The starting design was a 69-residue minibinder whose three helices lay against a DUF3617 domain-containing protein from Bdellovibrio.

Target sequence: MKFLILLTALCTASTTFAAFDIKPGLWEVKMQMTLDGKAFDPMAEMNKALEQLPPEQRKKMEAMLAGSDKIPVTKNGYRICYTADMLKNPNKVMEGTKACTTKITTQTAKKLAGTFDCPKDDAKGDFEWNAKSSNEYEGLMNGKTSKGGNTQVRYQGKFISADCGKVKPVL

Starting binder sequence: MFLLPIIRKSIQLVIKLTKVGDSDDDDDDNKKKALKVVFEFFRDLRRMYDGDDDNDEFDEFFDEFMKAL

Structure prediction before any mutation:
């Protein structure tokens, strides 16, 4: 009888960690960057560079980028298909980064945040993903070196549909 | 969790971009290096899938593209 009461009490204490509450399905992600305080628009620079290619090479590269059934890349950003299983298993993938220590400091339905420290690369920083709703998130990642250089990458994710169509789900 | 693989790839993206920003190179060279780093990020995202042989063709065109710059 005493063990059953203790098990019941332990079950009620486990509500402090929740999966990041966004919809599984097809998402579009935009990126905005600053390098030492200077704006860098990767999609604009990609389009500018593609315009310099001979037309046949440009056509092949654009088909590879936008026509992918994995991570399509367009002038607006990239698309990715998230699965429900990926949203449930937060710890599966932190293994295998030997050069960096990554720590999750906050994990709720609305926020996933943490830090990274990569001494071999002389780099460290922080990250934060916020679910504005189940169909919209923002991500922010900051990095710096001992020289004082810093980088910021912002992500804006918007839900497109529950059906990913031709875009394969990330396993 | 899908975010953890994306976060890990994003950490590598930020590390490489920060090193580009530390360089004394001029702005045009830094933009080319930064664009290369962004393409590597997209390649790394695609490598999360089984059957990533399609990425060899992307890598070939990427290398050709960077030579043209």
């Amino acid at each position: 009888m005493k063990f059953l009461i203790l098990l019941t009490a332990l079950c009620t204490a486990s509500t402090t960690f929740a999966a990041f509450d966004i919809k599984p399905g097809l998402w579009e992600v935009k990126m905005q960057m600053t390098l030492d305080g200077k704006a860098f628009d990767p999609m604009a620079e990609m389009n500018k560079a593609l315009e310099q290619l001979p037309p046949e090479q440009r056509k092949k590269m654009e088909a590879m980028l936008a026509g992918s059934d994995k991570i399509p890349v367009t002038k607006n950003g990239y698309r990715i298909c998230y699965t429900a299983d990926m949203l449930k298993n937060p710890n599966k993938v932190m293994e295998g980064t030997k050069a960096c220590t990554t720590k999750i400091t906050t994990q709720t339905a609305k926020k996933l945040a943490g830090t990274f420290d990569c001494p071999k690369d002389d780099a460290k920083g922080d990250f934060e993903w916020n679910a504005k709703s189940s169909n919209e998130y923002e991500g922010l990642m900051n990095g710096k070196t001992s020289k004082g250089g810093n980088t910021q990458v912002r992500y804006q994710g918007k839900f497109i549909s529950a059906d990913c169509g031709k875009v394969k789900p990330v396993l | 969790m899908f975010l953890l693989p994306i976060i890990r790839k994003s950490i590598q993206l930020v590390i490489k971009l920060t090193k580009v920003g530390d360089s004394d190179d001029d702005d045009d060279d830094n933009k080319k290096k930064a664009l290369k780093v962004v393409f590597e990020f997209f390649r790394d995202l695609r490598r999360m899938y089984d059957g990533d042989d399609d990425n060899d063709e992307f890598d070939e065109f990427f290398d050709e593209f960077m030579k043209a710059l």

Binder helix 1 ran along the target's strands, helix 2 covered a hydrophobic surface around target Met31 and Tyr78, and helix 3 leaned on the helical region around target Met61. All structures and binding effects described here came from computation, not measurement.

The first mutant was P5L+I11L, in helix 1, where Pro5 had touched target Val93 and Ile11 had met target Phe116 and Met141. Predicted affinity decreased, leaving the starting design as the running best. Leu5 kept the same partner, while Leu11 traded target Met141 for Cys100 and Cys118. Either that altered fit or the removal of proline's backbone constraint could have been responsible.

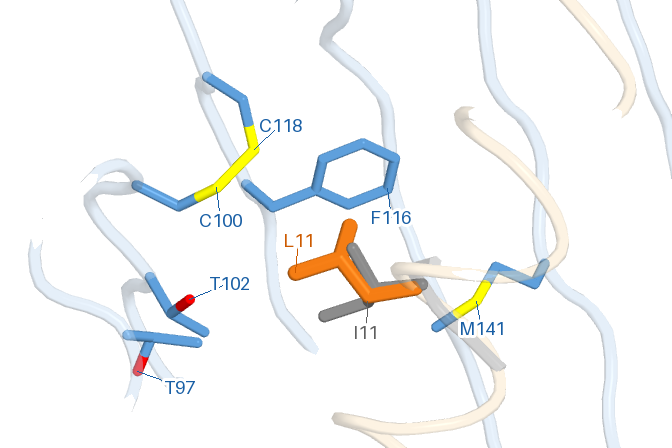
I11L near target Cys100, Phe116, Cys118 and Met141, with the old side chain gray, the new one orange and target residues blue. In every panel, a dashed line is a polar contact in that particular model; only those that persist from model to model count as bonds in the text.

D52N+D54F+L69M changed binder loop positions. Asp52 had grazed target Lys70, Asp54 had sat near the like charge of target Asp69, and Leu69 had touched target Ala49. Predicted binding was about the same, and the edits were dropped. Phe54 rested against target Lys70, while Asn52 and Met69 found no lasting partner. Any relief of charge repulsion may have been offset by lost contacts.

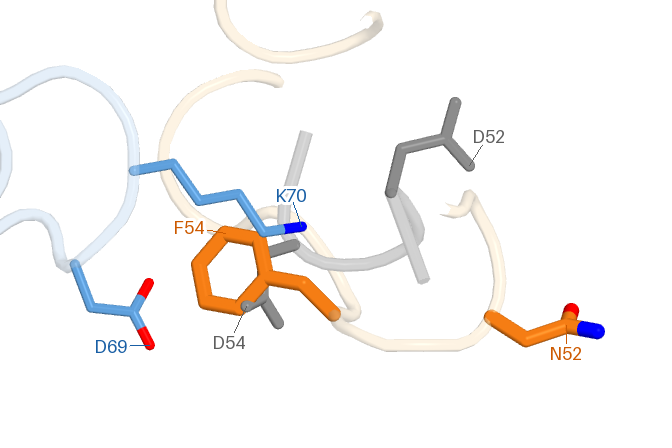
D54F and D52N beside target Asp69 and Lys70.

In F2S+L17V, the outgoing Phe2 had contacted target Ile22, Tyr82, Met86 and Leu87, while Leu17 in helix 1 had met target Met33, Leu35 and Thr151. The modelled interface improved, and this mutant became the running best. Val17 kept the same partners, and Ser2 hydrogen-bonded to target Asn91. Binder Leu3 now covered target Tyr82, Met86 and Leu87, and binder Met1 reached target Val170 and Leu171. A small polar residue probably let the N-terminus settle differently, although neither edit was tested alone.

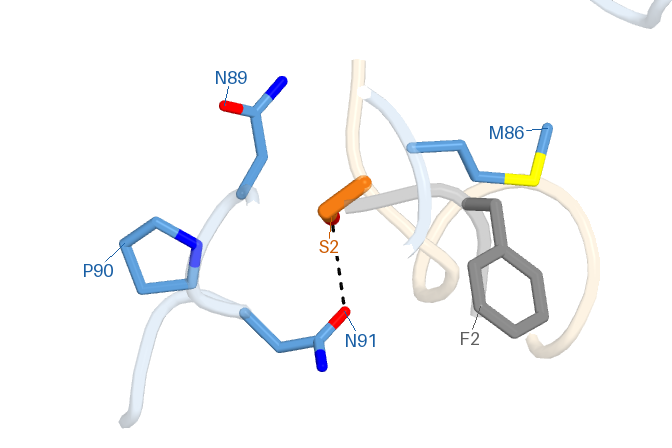
F2S near target Met86, Asn89, Pro90 and Asn91.

Next came M1E+V14I. Met1 had lain against target Val170 and Leu171, and Val14, midway along helix 1, against target Met141 and Val153. This mutant was a poorer predicted binder and was set aside. Glu1 only brushed the target, and binder Ser2 and Leu3 lost their hydrogen bonds to target Asn91. Ile14 reached additional strand residues, including target Phe116 and Thr151, but a loosened N-terminus or crowding may have outweighed that gain.

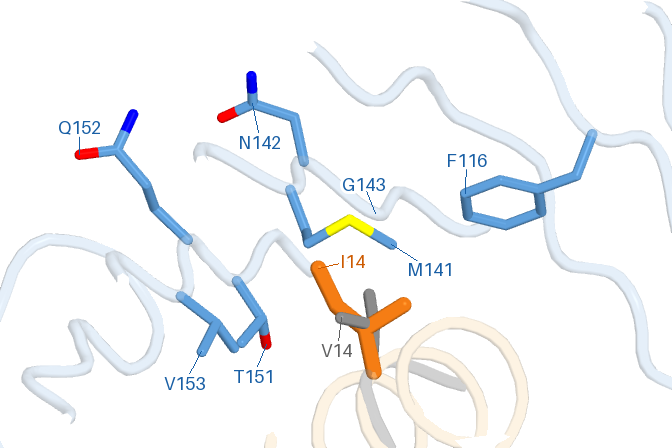
V14I among target Phe116, Met141, Thr151 and Val153.

L3V+I6Q+R46Q spanned helices 1 and 2. Leu3 had nestled among target Phe20, Tyr82, Met86, Leu87 and Leu112, Ile6 had met target Tyr82 and Met86, and Arg46 had hydrogen-bonded to the backbone of target Ile71. Predicted binding was weaker, so the running best stood. Val3 retained only target Leu112. Gln6 formed hydrogen bonds to target Tyr82 and Tyr137, and Gln46 to target Ser68 and Ile71, but these apparently did not repay the lost hydrophobic contact.

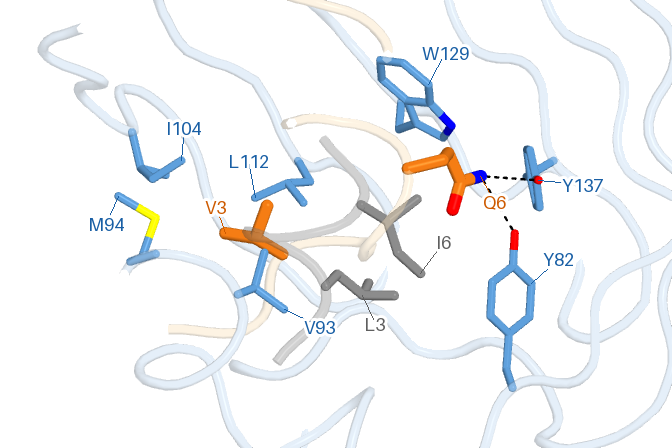
L3V and I6Q near target Tyr82, Leu112 and Tyr137.

S2M+I11W replaced the serine bonded to target Asn91 and the isoleucine resting on target Phe116, Phe127 and Met141. Predicted affinity decreased sharply, and the mutant was discarded. The binder shifted, with Met2 meeting target Met86, Val93 and Val170, and Trp11 lying toward target Gly143, Lys144 and Thr145. The indole was plausibly too large for the original site, though losing the serine's hydrogen bond may also have mattered.

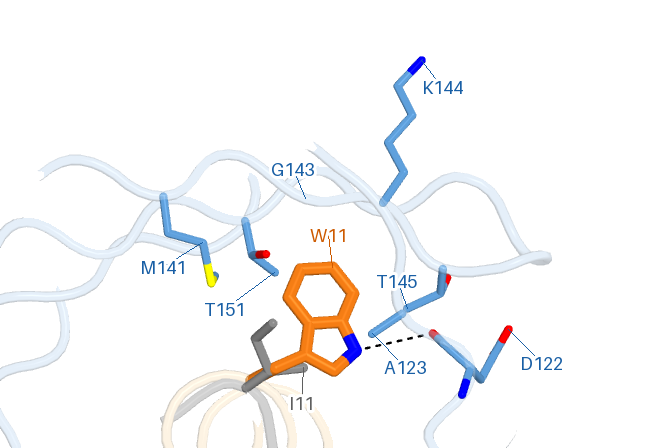
I11W near target Ala123, Met141, Gly143 and Thr145.

L13W+V14A altered neighbours in helix 1. Leu13 had only skimmed target Met31 and Met33 and nearby strands, whereas Val14 had sat on target Met141 and Val153. The modelled interface deteriorated badly, and neither edit was kept. Trp13 engaged target Met31 and Met33, Ala14 lost target Val153, and the binder's N-terminus lost hydrogen bonds. Adding bulk beside a newly shortened side chain may have seated the helix unevenly.

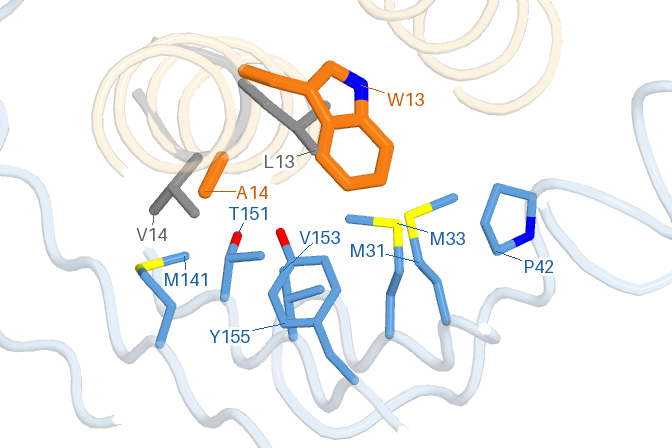
V14A and L13W facing target Met31, Met33, Met141 and Val153.

F65V+A68Y lay in helix 3, where Phe65 had touched target Leu50 and Met61, and Ala68 had just reached target Leu53. Predicted affinity hardly moved, and the running best stayed. Val65 held only target Met61, while Tyr68 leaned on target Leu53, so one contact perhaps made up for another.

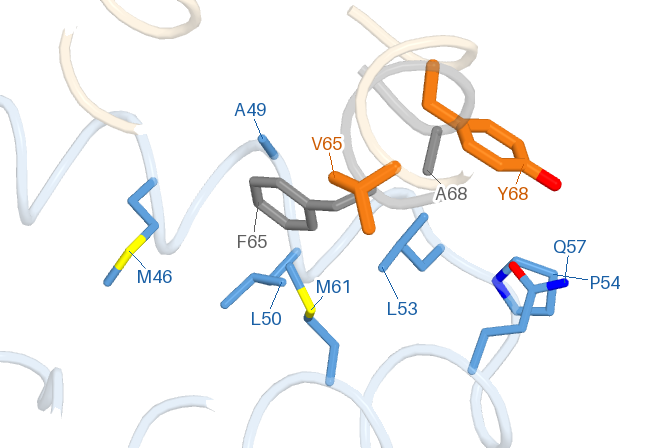
F65V and A68Y near target Leu50, Leu53 and Met61.

L3T+A34S+L45N introduced polar side chains. Leu3 had occupied the hydrophobic patch around target Tyr82; in helix 2, Ala34 had touched target Phe40, and Leu45 target Ile71 and Tyr78. The combination was predicted to impair binding severely and was dropped. The binder moved, with Thr3 making only glancing contact. Ser34 kept its partner, but Asn45 lost target Tyr78. Removing leucines from two nonpolar surfaces was the likely cost.

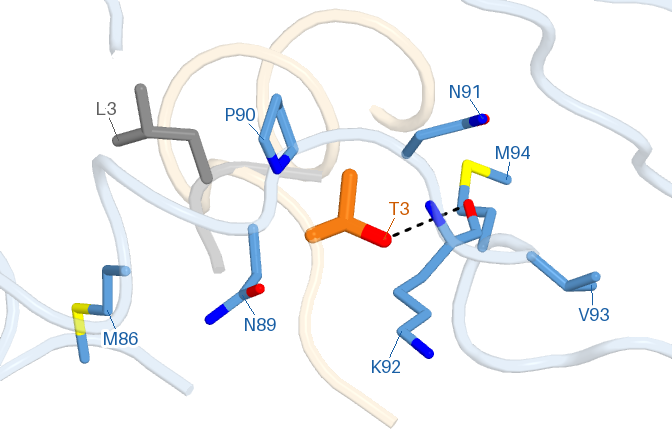
L3T near target Met86, Pro90, Lys92 and Met94.

I11N+F65Y+A68V followed. Ile11 had contacted target Phe116, Phe127 and Met141, Phe65 target Leu50 and Met61, and Ala68, faintly, target Leu53. The mutant was a comparable predicted binder and was not adopted. Asn11 kept only target Phe116, Tyr65 kept target Met61, and Val68 had no stable partner. The contacts did not readily explain this tolerance, but it suggested that position 11 need not be hydrophobic.

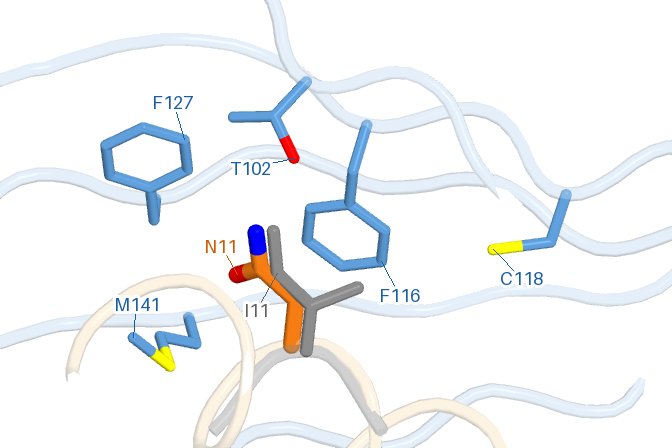
I11N beside target Phe116, Phe127 and Met141.

In S10T+Y49L+F65L, the original Ser10 of helix 1 had hydrogen-bonded to target Tyr155. Tyr49, in the loop after helix 2, had bridged the backbones of target Lys70 and Lys168, and Phe65 had met target Leu50 and Met61. Predicted binding was far weaker, and the edits were discarded. Thr10 and Leu49 stayed in contact but lost those hydrogen bonds, while Leu65 touched target Ala49 and Leu50. The missing polar anchors were plausible causes, though their separate effects were unresolved.

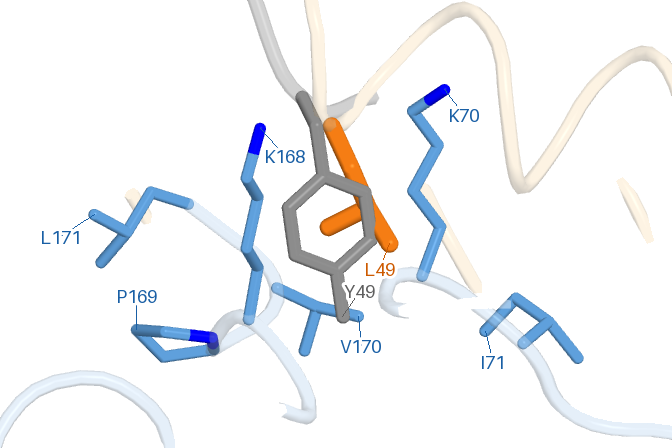
Y49L among target Lys70, Ile71, Lys168 and Val170.

D27N+K31R sat early in helix 2, where Asp27 had formed a salt bridge with target Lys38 and Lys31 had rested on target Phe40. The modelled interface was about as good as before, so the running best remained. Asn27 gave up the salt bridge, while Arg31 gained one with target Glu45 and bonded to the backbone of target Ala39. The exchanges may have cancelled.

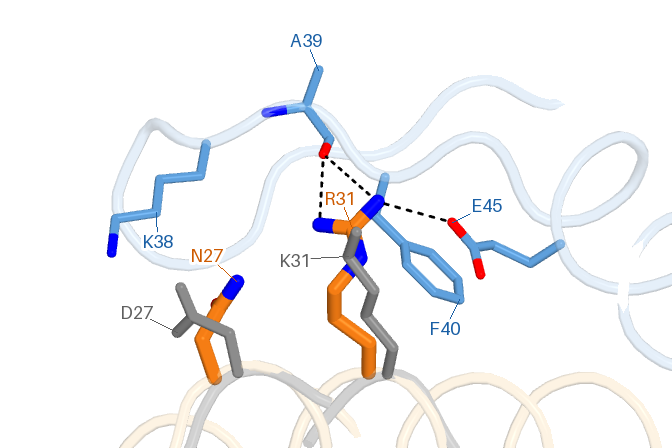
K31R and D27N near target Lys38, Ala39, Phe40 and Glu45.

With D22N+F65L, helix 1 lost an aspartate that had hydrogen-bonded to target Thr145 and Gly149, and helix 3 lost its ring against target Leu50 and Met61. Predicted affinity was essentially unchanged, and the pair was not retained. Asn22 kept the bond to target Thr145, while Leu65 made only slight contact. Neither the charge nor the ring seemed essential.

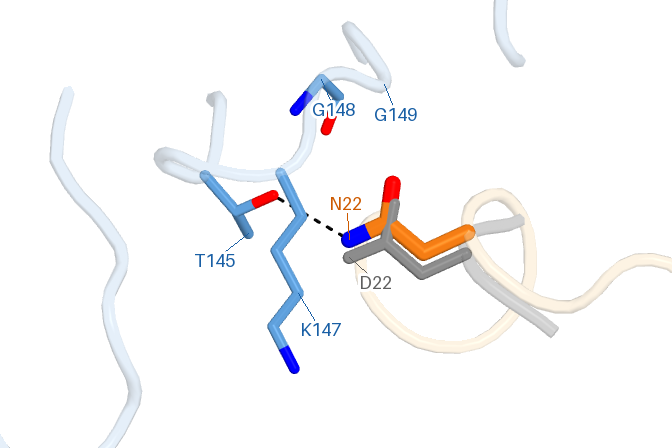
D22N beside target Thr145, Lys147 and Gly149.

F41Y+R46A changed helix 2, where Phe41 had contacted target Met31 and Tyr78, and Arg46 target Lys70 and Ile71. Predicted binding stayed roughly level, leaving the running best in place. Tyr41 added a hydrogen bond to target Tyr78, while Ala46 kept its neighbours but lost the bond to target Ile71. The long arginine was either dispensable or compensated for.

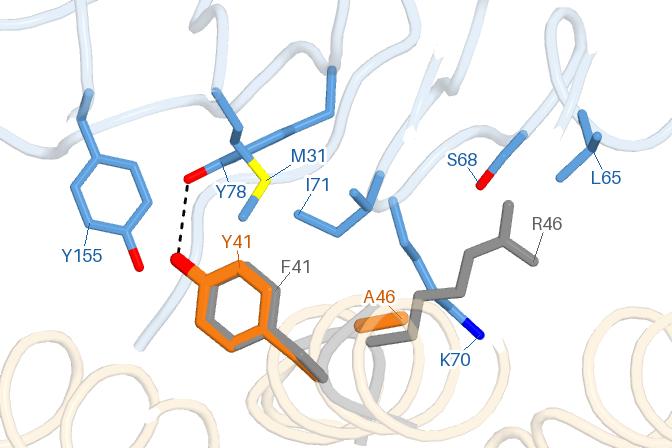
R46A and F41Y near target Met31, Lys70, Ile71 and Tyr78.

F58Y+F61Q+F62V replaced three phenylalanines in helix 3. In the running best, only Phe61 had made steady contact, with target Met61, Met64 and Leu65. Predicted affinity increased, making this the new running best. Tyr58 met target Met64, Gln61 lay along target Lys60 and Met64, and Val62 stayed marginal. From helix 2, Phe39 gained target Met61 and Arg46 bonded to the backbone of target Met64. Less aromatic bulk may have let this target helix settle against the binder, but no single edit could be credited.

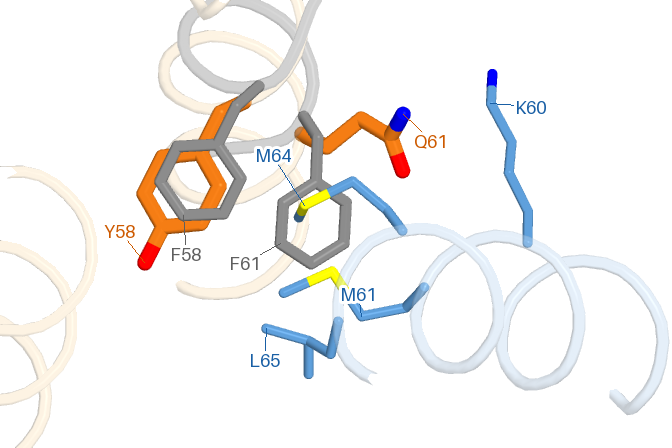
F61Q and F58Y facing target Lys60, Met61, Met64 and Leu65.

In I15K+A34K+Y49V, Ile15 had touched target Phe116, Cys118, Asp121 and Ala123, Ala34 had met target Phe40, and Tyr49 had linked target Lys70 and Lys168. The edits were predicted to impair binding and were not kept. The binder shifted: Lys15 held only target Asp121, Lys34 had no lasting contact, and Val49 lacked the tyrosine's hydrogen bonds. Reduced nonpolar contact and the broken loop bridge could both have contributed.

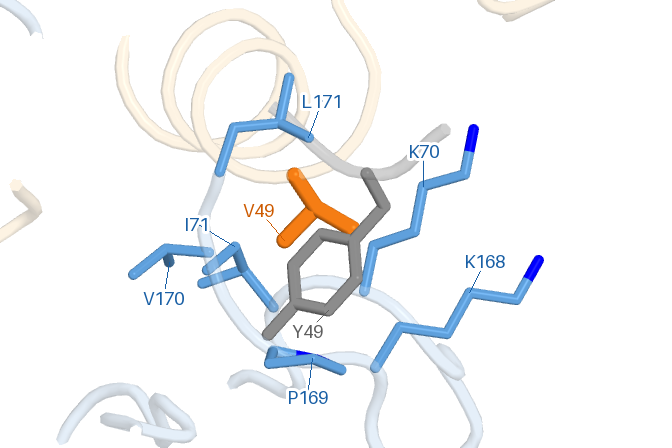
Y49V among target Lys70, Ile71, Lys168 and Val170.

The best design overall carried F2S+L17V+F58Y+F61Q+F62V. It was a better predicted binder than the start, with a confidently modelled interface.

Final binder sequence: MSLLPIIRKSIQLVIKVTKVGDSDDDDDDNKKKALKVVFEFFRDLRRMYDGDDDNDEYDEQVDEFMKAL

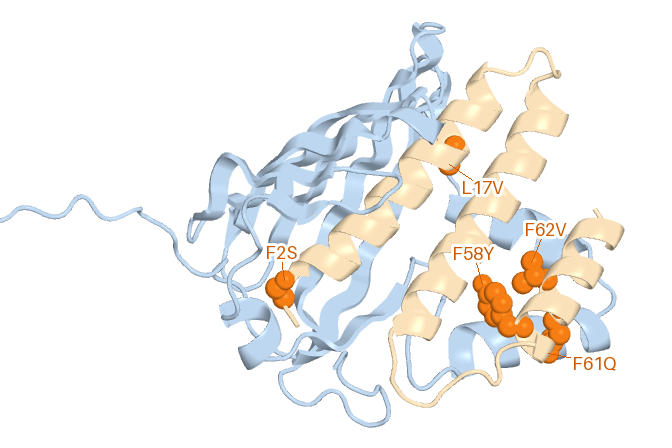
The whole final complex, with the target pale blue, the binder pale orange and side chains that differ from the start as orange spheres.

Because edits always came in groups, the preferences at single positions remained inferences. The predictions favored a binder N-terminus with Met1, a small polar Ser2 beside target Asn91, and Leu3 filling the patch around target Tyr82. Along the target's strands they favored a hydrogen-bonding Ser10 and medium-sized aliphatic residues at binder positions 14, 15 and 45, with Tyr49 tying two target loops together. In helix 3 they preferred Tyr58, Gln61 and Val62 to a cluster of phenylalanines, and they tolerated changes at binder positions 22, 27, 31, 65 and 68. They disfavored combinations that put tryptophan at binder position 11 or 13, shortened Leu3, placed charges at positions 1, 15 and 34, or replaced Tyr49 with an aliphatic side chain.